Biochemist: The target is a TetR family transcriptional regulator from Actinomycetes.

Target sequence: MPRIDAPTIAEHRAHRRRVLLDAARALLVENPHEAPSLTAVAARAGLPRSSVYEYFPSAKDMLLELVQEVLPNWSRRVNAAMDAAGTPGEKVLAYATANLRLVAEGEHALATALIQSVPGDQVDASTQLMHDQMSQPLCAAVEQLGVPDPATTARLISSVVYTASRMIEDGAETSAVDARVRELLAPFLLGHV

Starting binder: MDLSGLSREEQKAFLEEFADYSLQKAKELYDEAEESGSDNTYEANILYDAGYDLREFIEEYFN

A model of the two together, with the target as the first chain:
Amino acid sequence: MPRIDAPTIAEHRAHRRRVLLDAARALLVENPHEAPSLTAVAARAGLPRSSVYEYFPSAKDMLLELVQEVLPNWSRRVNAAMDAAGTPGEKVLAYATANLRLVAEGEHALATALIQSVPGDQVDASTQLMHDQMSQPLCAAVEQLGVPDPATTARLISSVVYTASRMIEDGAETSAVDARVRELLAPFLLGHV
Amino acid sequence: MDLSGLSREEQKAFLEEFADYSLQKAKELYDEAEESGSDNTYEANILYDAGYDLREFIEEYFN
């Protein structure tokens, strides 16, 4: 009976890793513009500073693991909102609103913190792939609008959503920003058949 | 659902506000990178491009 009720070494390490990742997420939600240090994460998790390096060699490694956890959640929530919408224009608006709500929940801050942790001329392909995956549902819906230049249209809509996301991270109220985005885009999107 | 409560002039003004915000934030990030000696301008580049995308759209659509 000695090992049945106690976690294995592997289970204990997995729990400690999860506690550290949850602490990092909480710190990013509280301060989306500042990548948390491993020292701050350890303190938040109630773990010794020296032990955190056994789980993550760098803050970048920790943030990358968080990004890989949040991207499927982002995709699922954005696609669900778009699937519930009827017309392609309504899908684009649903994409925008879903993104802004996820920003308010801190999901976008993880990607921003990762980007800030790398040298500028060495931003890697995984960062680019993440941004491409986040834009793909928008591109698909814009193609369905039948506009003359769907790639340019999707890029403009992405620019509005990214700017709005930054406003929310800078402290603007999410519902107010969402209302403004809808006011900007709806005449264009809902006026097309 | 009709969300077009704004005149075209008001729509233009809101898009200009977004463009100005994006470009001002990009400028701040470029300045911070220069002051810190960082060569990481990835987010600043995104905001710069977003701001100019919006300005080009405004020029083409409202003028």

Structural biologist: Every structure and binding outcome here is a computer prediction, not a measurement.

Biochemist: What does Asn40Arg do to the binder?

Structural biologist: Asn40, in a binder loop, hydrogen-bonds to the target backbone at Ile115 and Val118 and rests against Val118, Pro119 and Gly120. The variant scores far below the starting design. It has no reliable bound pose, perhaps because a long, charged arginine fits poorly where a small amide sat.

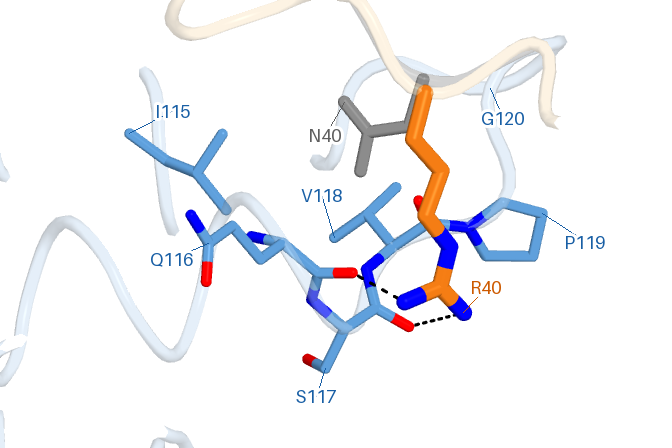
Asn40Arg, with the old side chain gray, the new one orange, and target residues Ile115 through Gly120 blue. In every panel, a dashed line is a polar contact in that particular model; the text goes by what most predictions agree on, which may be fewer bonds.

Biochemist: And Leu6Met/Glu43Asp?

Structural biologist: Loop residue Leu6 touches target Glu183, while Glu43, in helix 2, forms a salt bridge with target Arg166. Predicted affinity increases, making this the working design. Met6 also reaches target Leu184, and Asp43 keeps the bridge while adding a hydrogen bond to target Tyr162. Either substitution, or both, could be responsible.

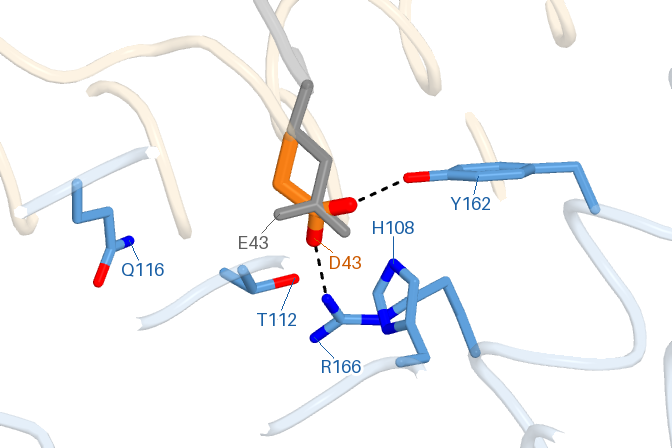
Glu43Asp with target His108, Tyr162 and Arg166.

Biochemist: What about Leu15Ile, in helix 1?

Structural biologist: Leu15 only grazes target Leu156, Val160 and Leu184. Computed binding goes down sharply. Ile15 settles against Leu184, but binder Met6 and Gln11 lose that residue, and Asp43 loses its salt bridge. Branching close to the backbone may shift how the helix sits.

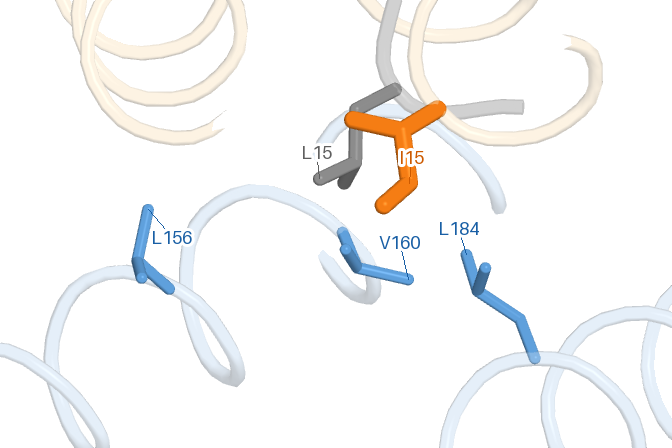
Leu15Ile facing target Leu156, Val160 and Leu184.

Biochemist: How does Leu29Gln fare?

Structural biologist: Leu29, further along helix 1, just brushes target Arg166. This variant outperforms the working design in silico and replaces it. Gln29 makes no lasting target contact, so the contacts don't explain the gain. A polar side chain may simply suit the edge of the interface.

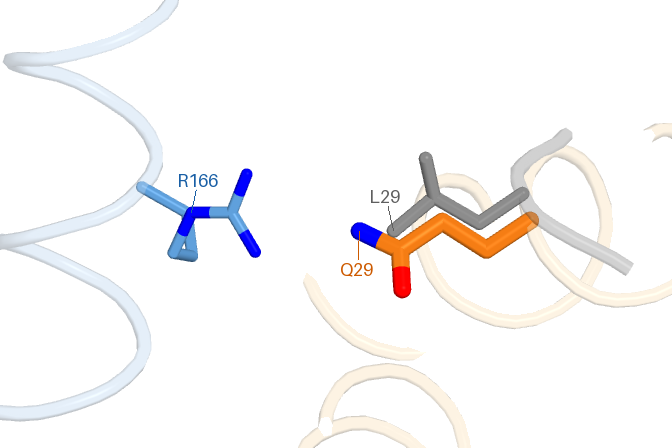
Leu29Gln with target Arg166.

Biochemist: What happens with Ser22Asn/Leu54Gln?

Structural biologist: Ser22 in helix 1 hydrogen-bonds to target Thr163, and Leu54 in helix 2 leans on target Ser159. Predicted affinity decreases steeply, and the binder cannot be placed with confidence. Asparagine may crowd Thr163, or glutamine may bury a polar group unfavorably, but the pair doesn't separate those effects.

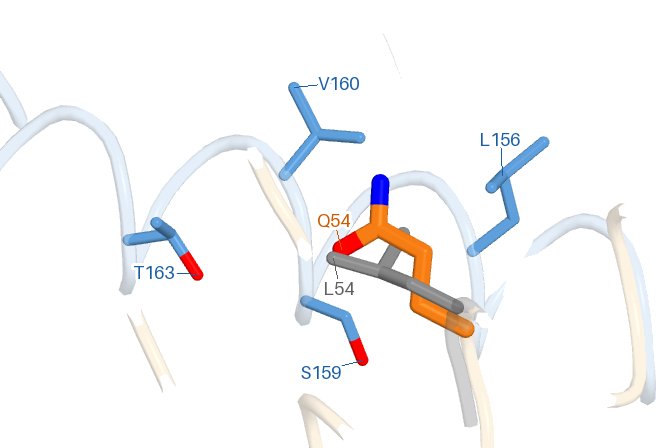
Leu54Gln overlaid on the earlier pose, with target Leu156, Ser159, Val160 and Thr163.

Biochemist: Back in the loop, what about Asn40Phe?

Structural biologist: Asn40 now lies against target Gln116. The variant underperforms badly in silico. Phe40 finds no stable partner, and binder Asp43 loses a hydrogen bond to target His108. Taken with the arginine result, this suggests that bulk is unwelcome here.

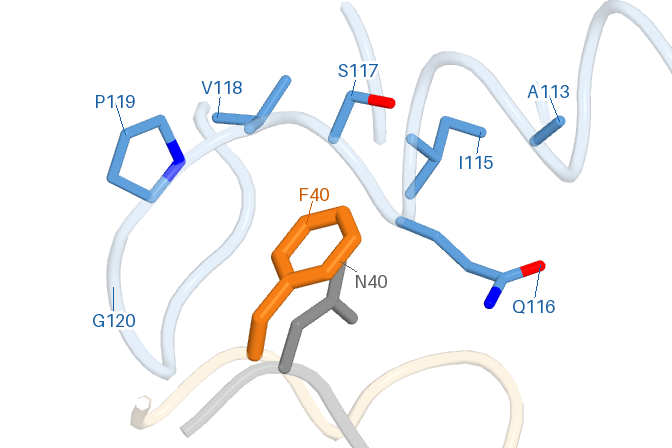
Asn40Phe near target Ile115, Gln116 and Val118.

Biochemist: And Phe18Ile/Leu47Glu?

Structural biologist: Phe18, in helix 1, nestles among target Val160, Thr163, Ala164 and Met167. Leu47, in helix 2, meets target Tyr162 and Arg166. The pair scores far below the working design, with no dependable pose. Isoleucine may underfill the ring's hydrophobic site, and glutamate may spoil nonpolar packing despite the nearby arginine. Neither can be blamed alone.

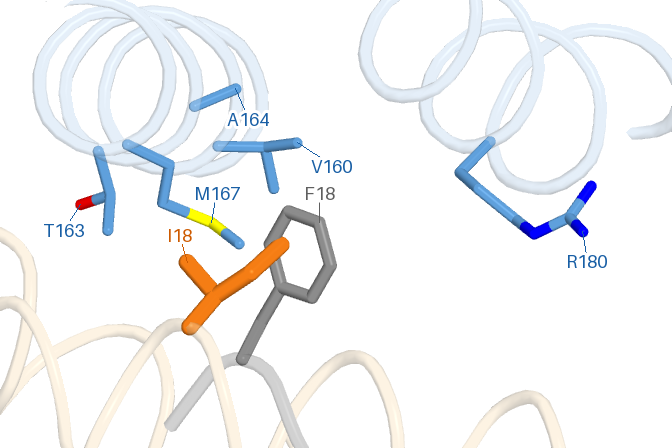
Phe18Ile among target Val160, Thr163, Ala164 and Met167.

Biochemist: What does Phe14Thr do?

Structural biologist: Phe14, in helix 1, contacts target Val160, Arg180, Val181 and Leu184. Computed binding goes up, and the substitution joins the working design. Thr14 keeps only Leu184, but binder Met6 gains a backbone-to-backbone hydrogen bond with target Glu183. Binder Gln11 also hydrogen-bonds to the target's Leu184 backbone and touches Pro187. The smaller side chain probably lets this end of the binder settle closer.

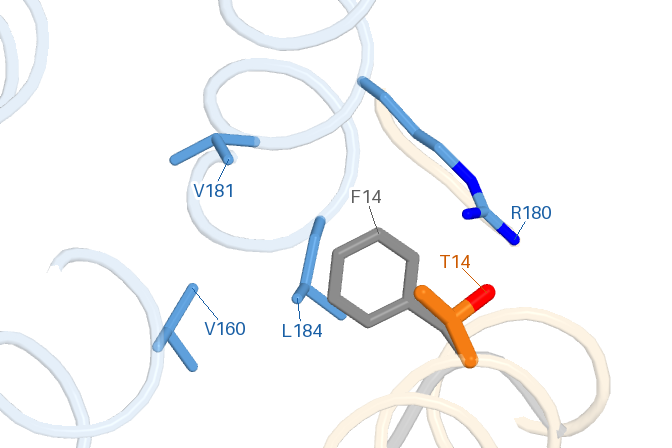
Phe14Thr with target Val160, Arg180, Val181 and Leu184.

Biochemist: What about the reversion Met6Leu?

Structural biologist: Met6 has that backbone bond and lies against target Glu183 and Leu184. Predicted affinity decreases. Leucine keeps those contacts, so they don't explain the drop, though binder Tyr42 loses a hydrogen bond to target His131 and binder Phe57 leaves target Thr152. Methionine itself therefore seems to contribute, at least in this background.

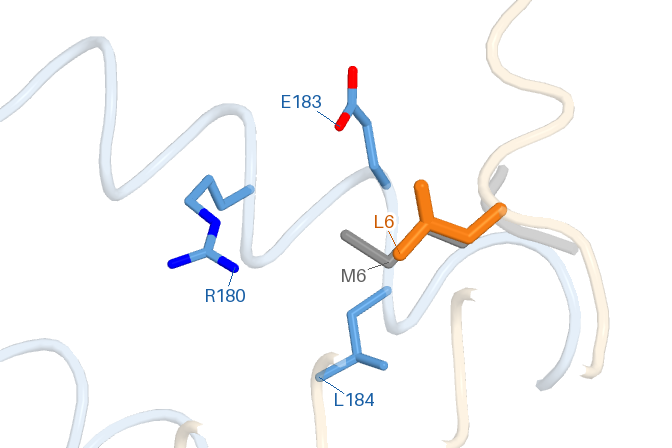
Met6Leu beside target Arg180, Glu183 and Leu184.

Biochemist: How about Phe18Gly/Lys25Asn?

Structural biologist: Phe18 occupies its hydrophobic site, now including target Val181, and Lys25 on the same helix pairs with target Asp170. Computed binding goes down drastically, and no convincing pose emerges. Losing the ring, losing the salt bridge and loosening the helix with glycine could all contribute.

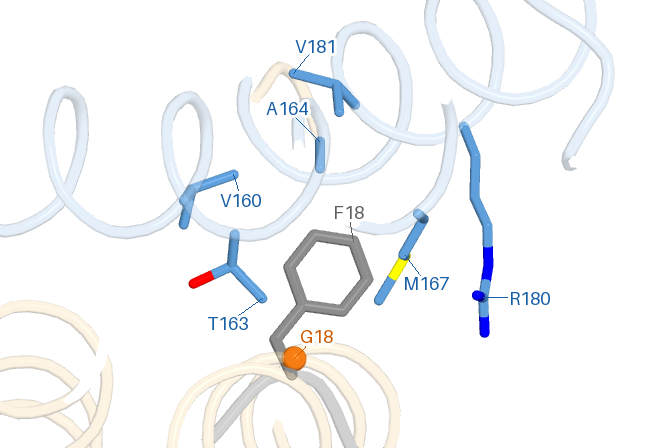
Phe18Gly overlaid on the earlier pose, with target Val160, Ala164, Met167 and Val181.

Biochemist: And Met6Ser?

Structural biologist: Met6 holds its loop against target Glu183 and Leu184. The serine variant scores below the working design. Ser6 has no persistent target contact and is probably too short and polar to replace methionine's packing.

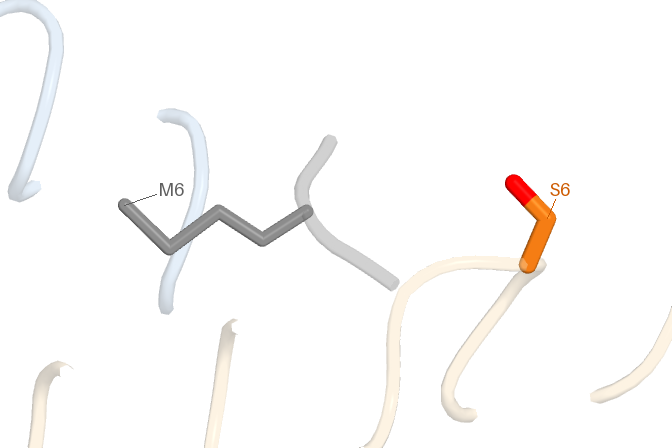
Met6Ser, with the old binder overlaid on the new pose and no target residue near enough to draw.

Biochemist: What comes of Asp53Glu?

Structural biologist: Asp53, in helix 2, hydrogen-bonds to target Ser159. Predicted affinity is essentially unchanged, so aspartate stays. The longer glutamate trades that bond for packing and a salt bridge with target Arg155, apparently an even exchange.

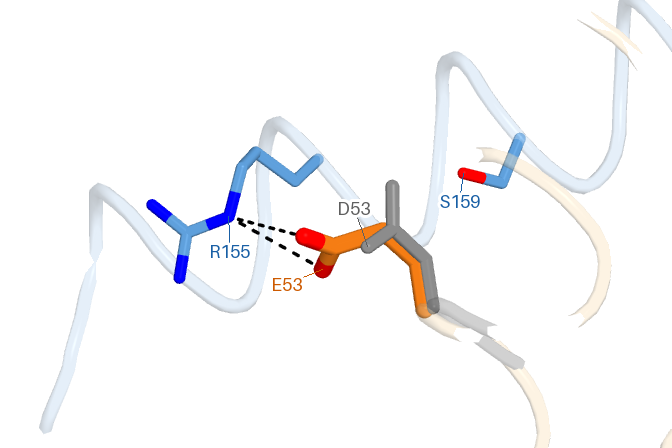
Asp53Glu with target Arg155 and Ser159.

Biochemist: What about Tyr21Leu/Ser22Glu?

Structural biologist: Tyr21, in helix 1, lies across target Thr163, Arg166 and Met167, hydrogen-bonding to Asp170 and the Arg166 backbone. Its neighbor Ser22 bonds to target Thr163. The variant underperforms by a wide margin in silico, and its placement is uncertain. Leucine cannot make tyrosine's side-chain hydrogen bonds, and glutamate may be too large. Both variants that enlarge Ser22 fare poorly, but neither isolates it.

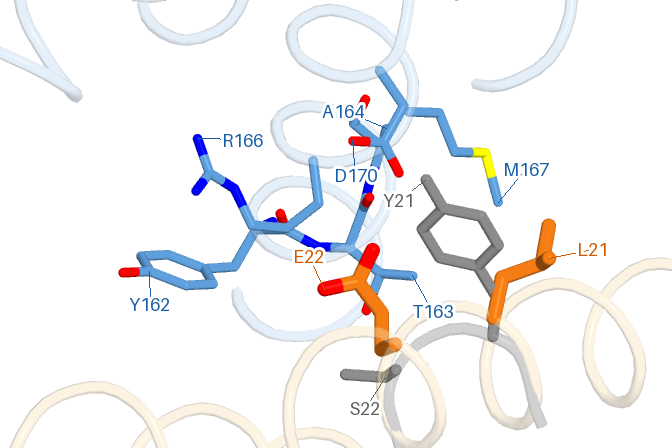
Tyr21Leu/Ser22Glu overlaid on the earlier pose, with target Thr163, Arg166, Met167 and Asp170.

Biochemist: And Asn40Asp/Ala50Ser?

Structural biologist: Asn40 touches target Gln116, and Ala50, in helix 2, sits against target Ser159. Computed binding goes down. Ser50 keeps its contact, whereas Asp40 has no steady partner and binder Tyr42 loses target Ile115. The loop may prefer a neutral amide, though serine's added hydroxyl could also cost something.

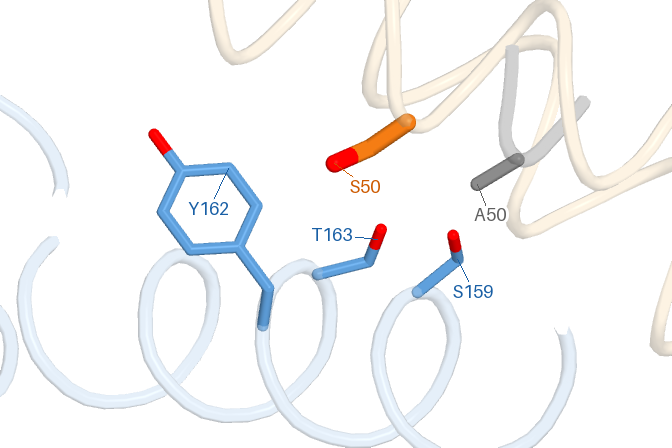
Ala50Ser near target Ser159, Tyr162 and Thr163.

Biochemist: How does Ile46Leu compare?

Structural biologist: Ile46, in helix 2, rests on target Tyr162. The variant scores about level with the working design and isn't carried forward. Leucine meets the same ring, suggesting that either hydrophobic shape serves.

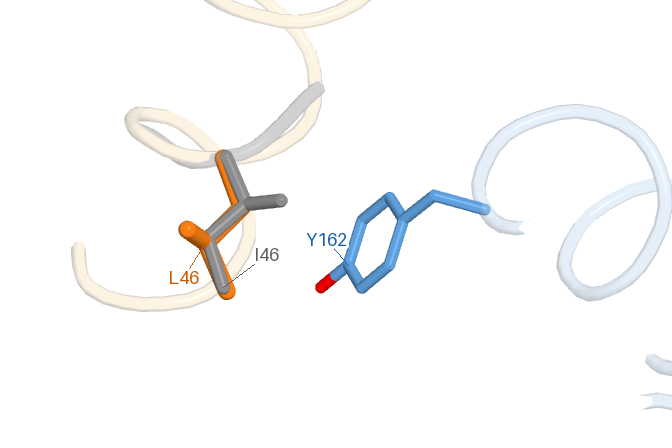
Ile46Leu against target Tyr162.

Biochemist: What does Met6Tyr do?

Structural biologist: Met6, again, contacts target Glu183 and Leu184. Predicted affinity decreases with tyrosine. It still touches Glu183 but gives up Leu184 and the backbone hydrogen bond. A slender, flexible chain seems to fit better here than a ring, a branch or a short polar group.

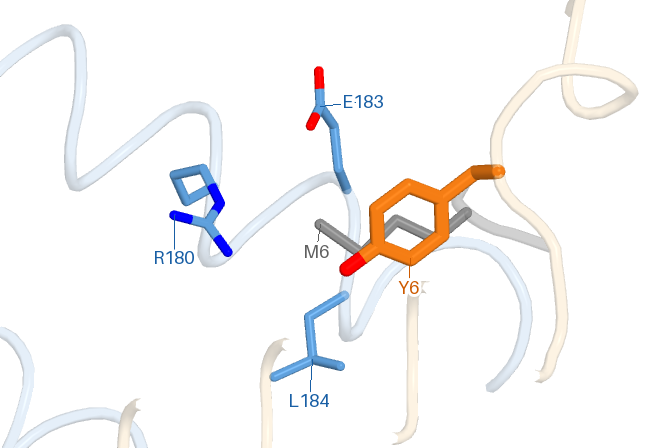
Met6Tyr beside target Arg180, Glu183 and Leu184.

Biochemist: And Leu54Met?

Structural biologist: Leu54 contacts target Ser159. Computed binding holds about steady, so leucine remains. Methionine also reaches target Leu156, Val160 and Thr163, which shows that a wider reach need not improve the prediction.

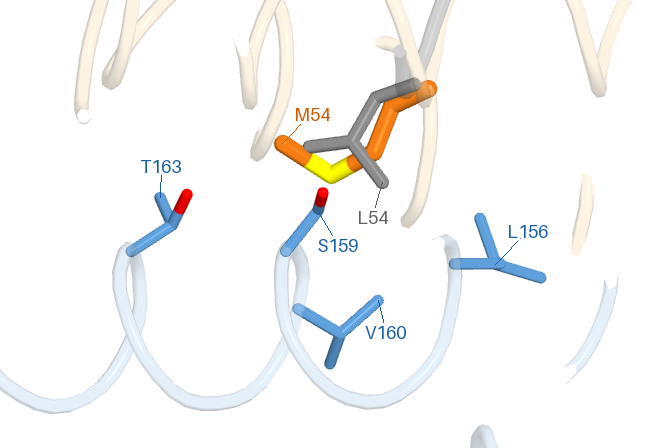
Leu54Met with target Leu156, Ser159, Val160 and Thr163.

Biochemist: Which design is best overall?

Structural biologist: The one carrying Leu6Met/Phe14Thr/Leu29Gln/Glu43Asp. It scores far above the starting binder, and its interface is predicted with confidence.

Final binder: MDLSGMSREEQKATLEEFADYSLQKAKEQYDEAEESGSDNTYDANILYDAGYDLREFIEEYFN

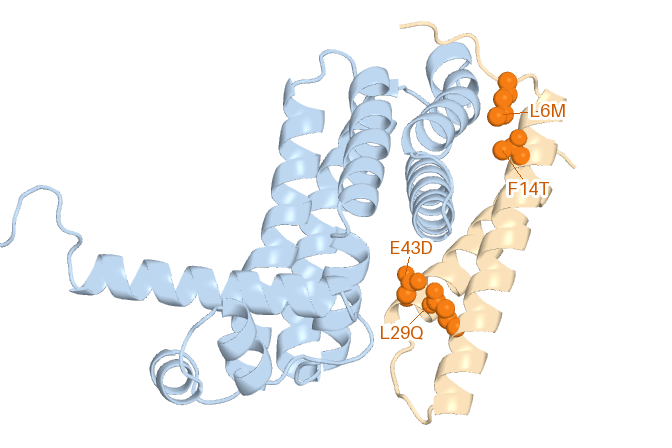
The final complex, with the target pale blue, the binder pale orange and the substituted side chains as orange spheres.

Biochemist: So what does this target want from a binder?

Structural biologist: The predictions favor two helices covering the target's helical surface around Ser159 to Asp170. On binder helix 1, that means aromatic Phe18 in the hydrophobic site, Tyr21 and Lys25 engaging target Asp170, and a small Ser22 against target Thr163, although the evidence for these comes from paired substitutions. On helix 2, it means acidic Asp43 by target Tyr162 and Arg166, with nonpolar side chains at 46, 47, 50 and 54. Conservative swaps at 46, 53 and 54 make little difference.

Elsewhere on the binder, the predictions favor flexible methionine at 6 and compact threonine at 14, both against target Leu184, along with polar glutamine at 29 and asparagine at 40. They argue against bulk at 40, isoleucine at 15, and combinations that strip the rings from 18 or 21 or put polar groups into helix 2's nonpolar face.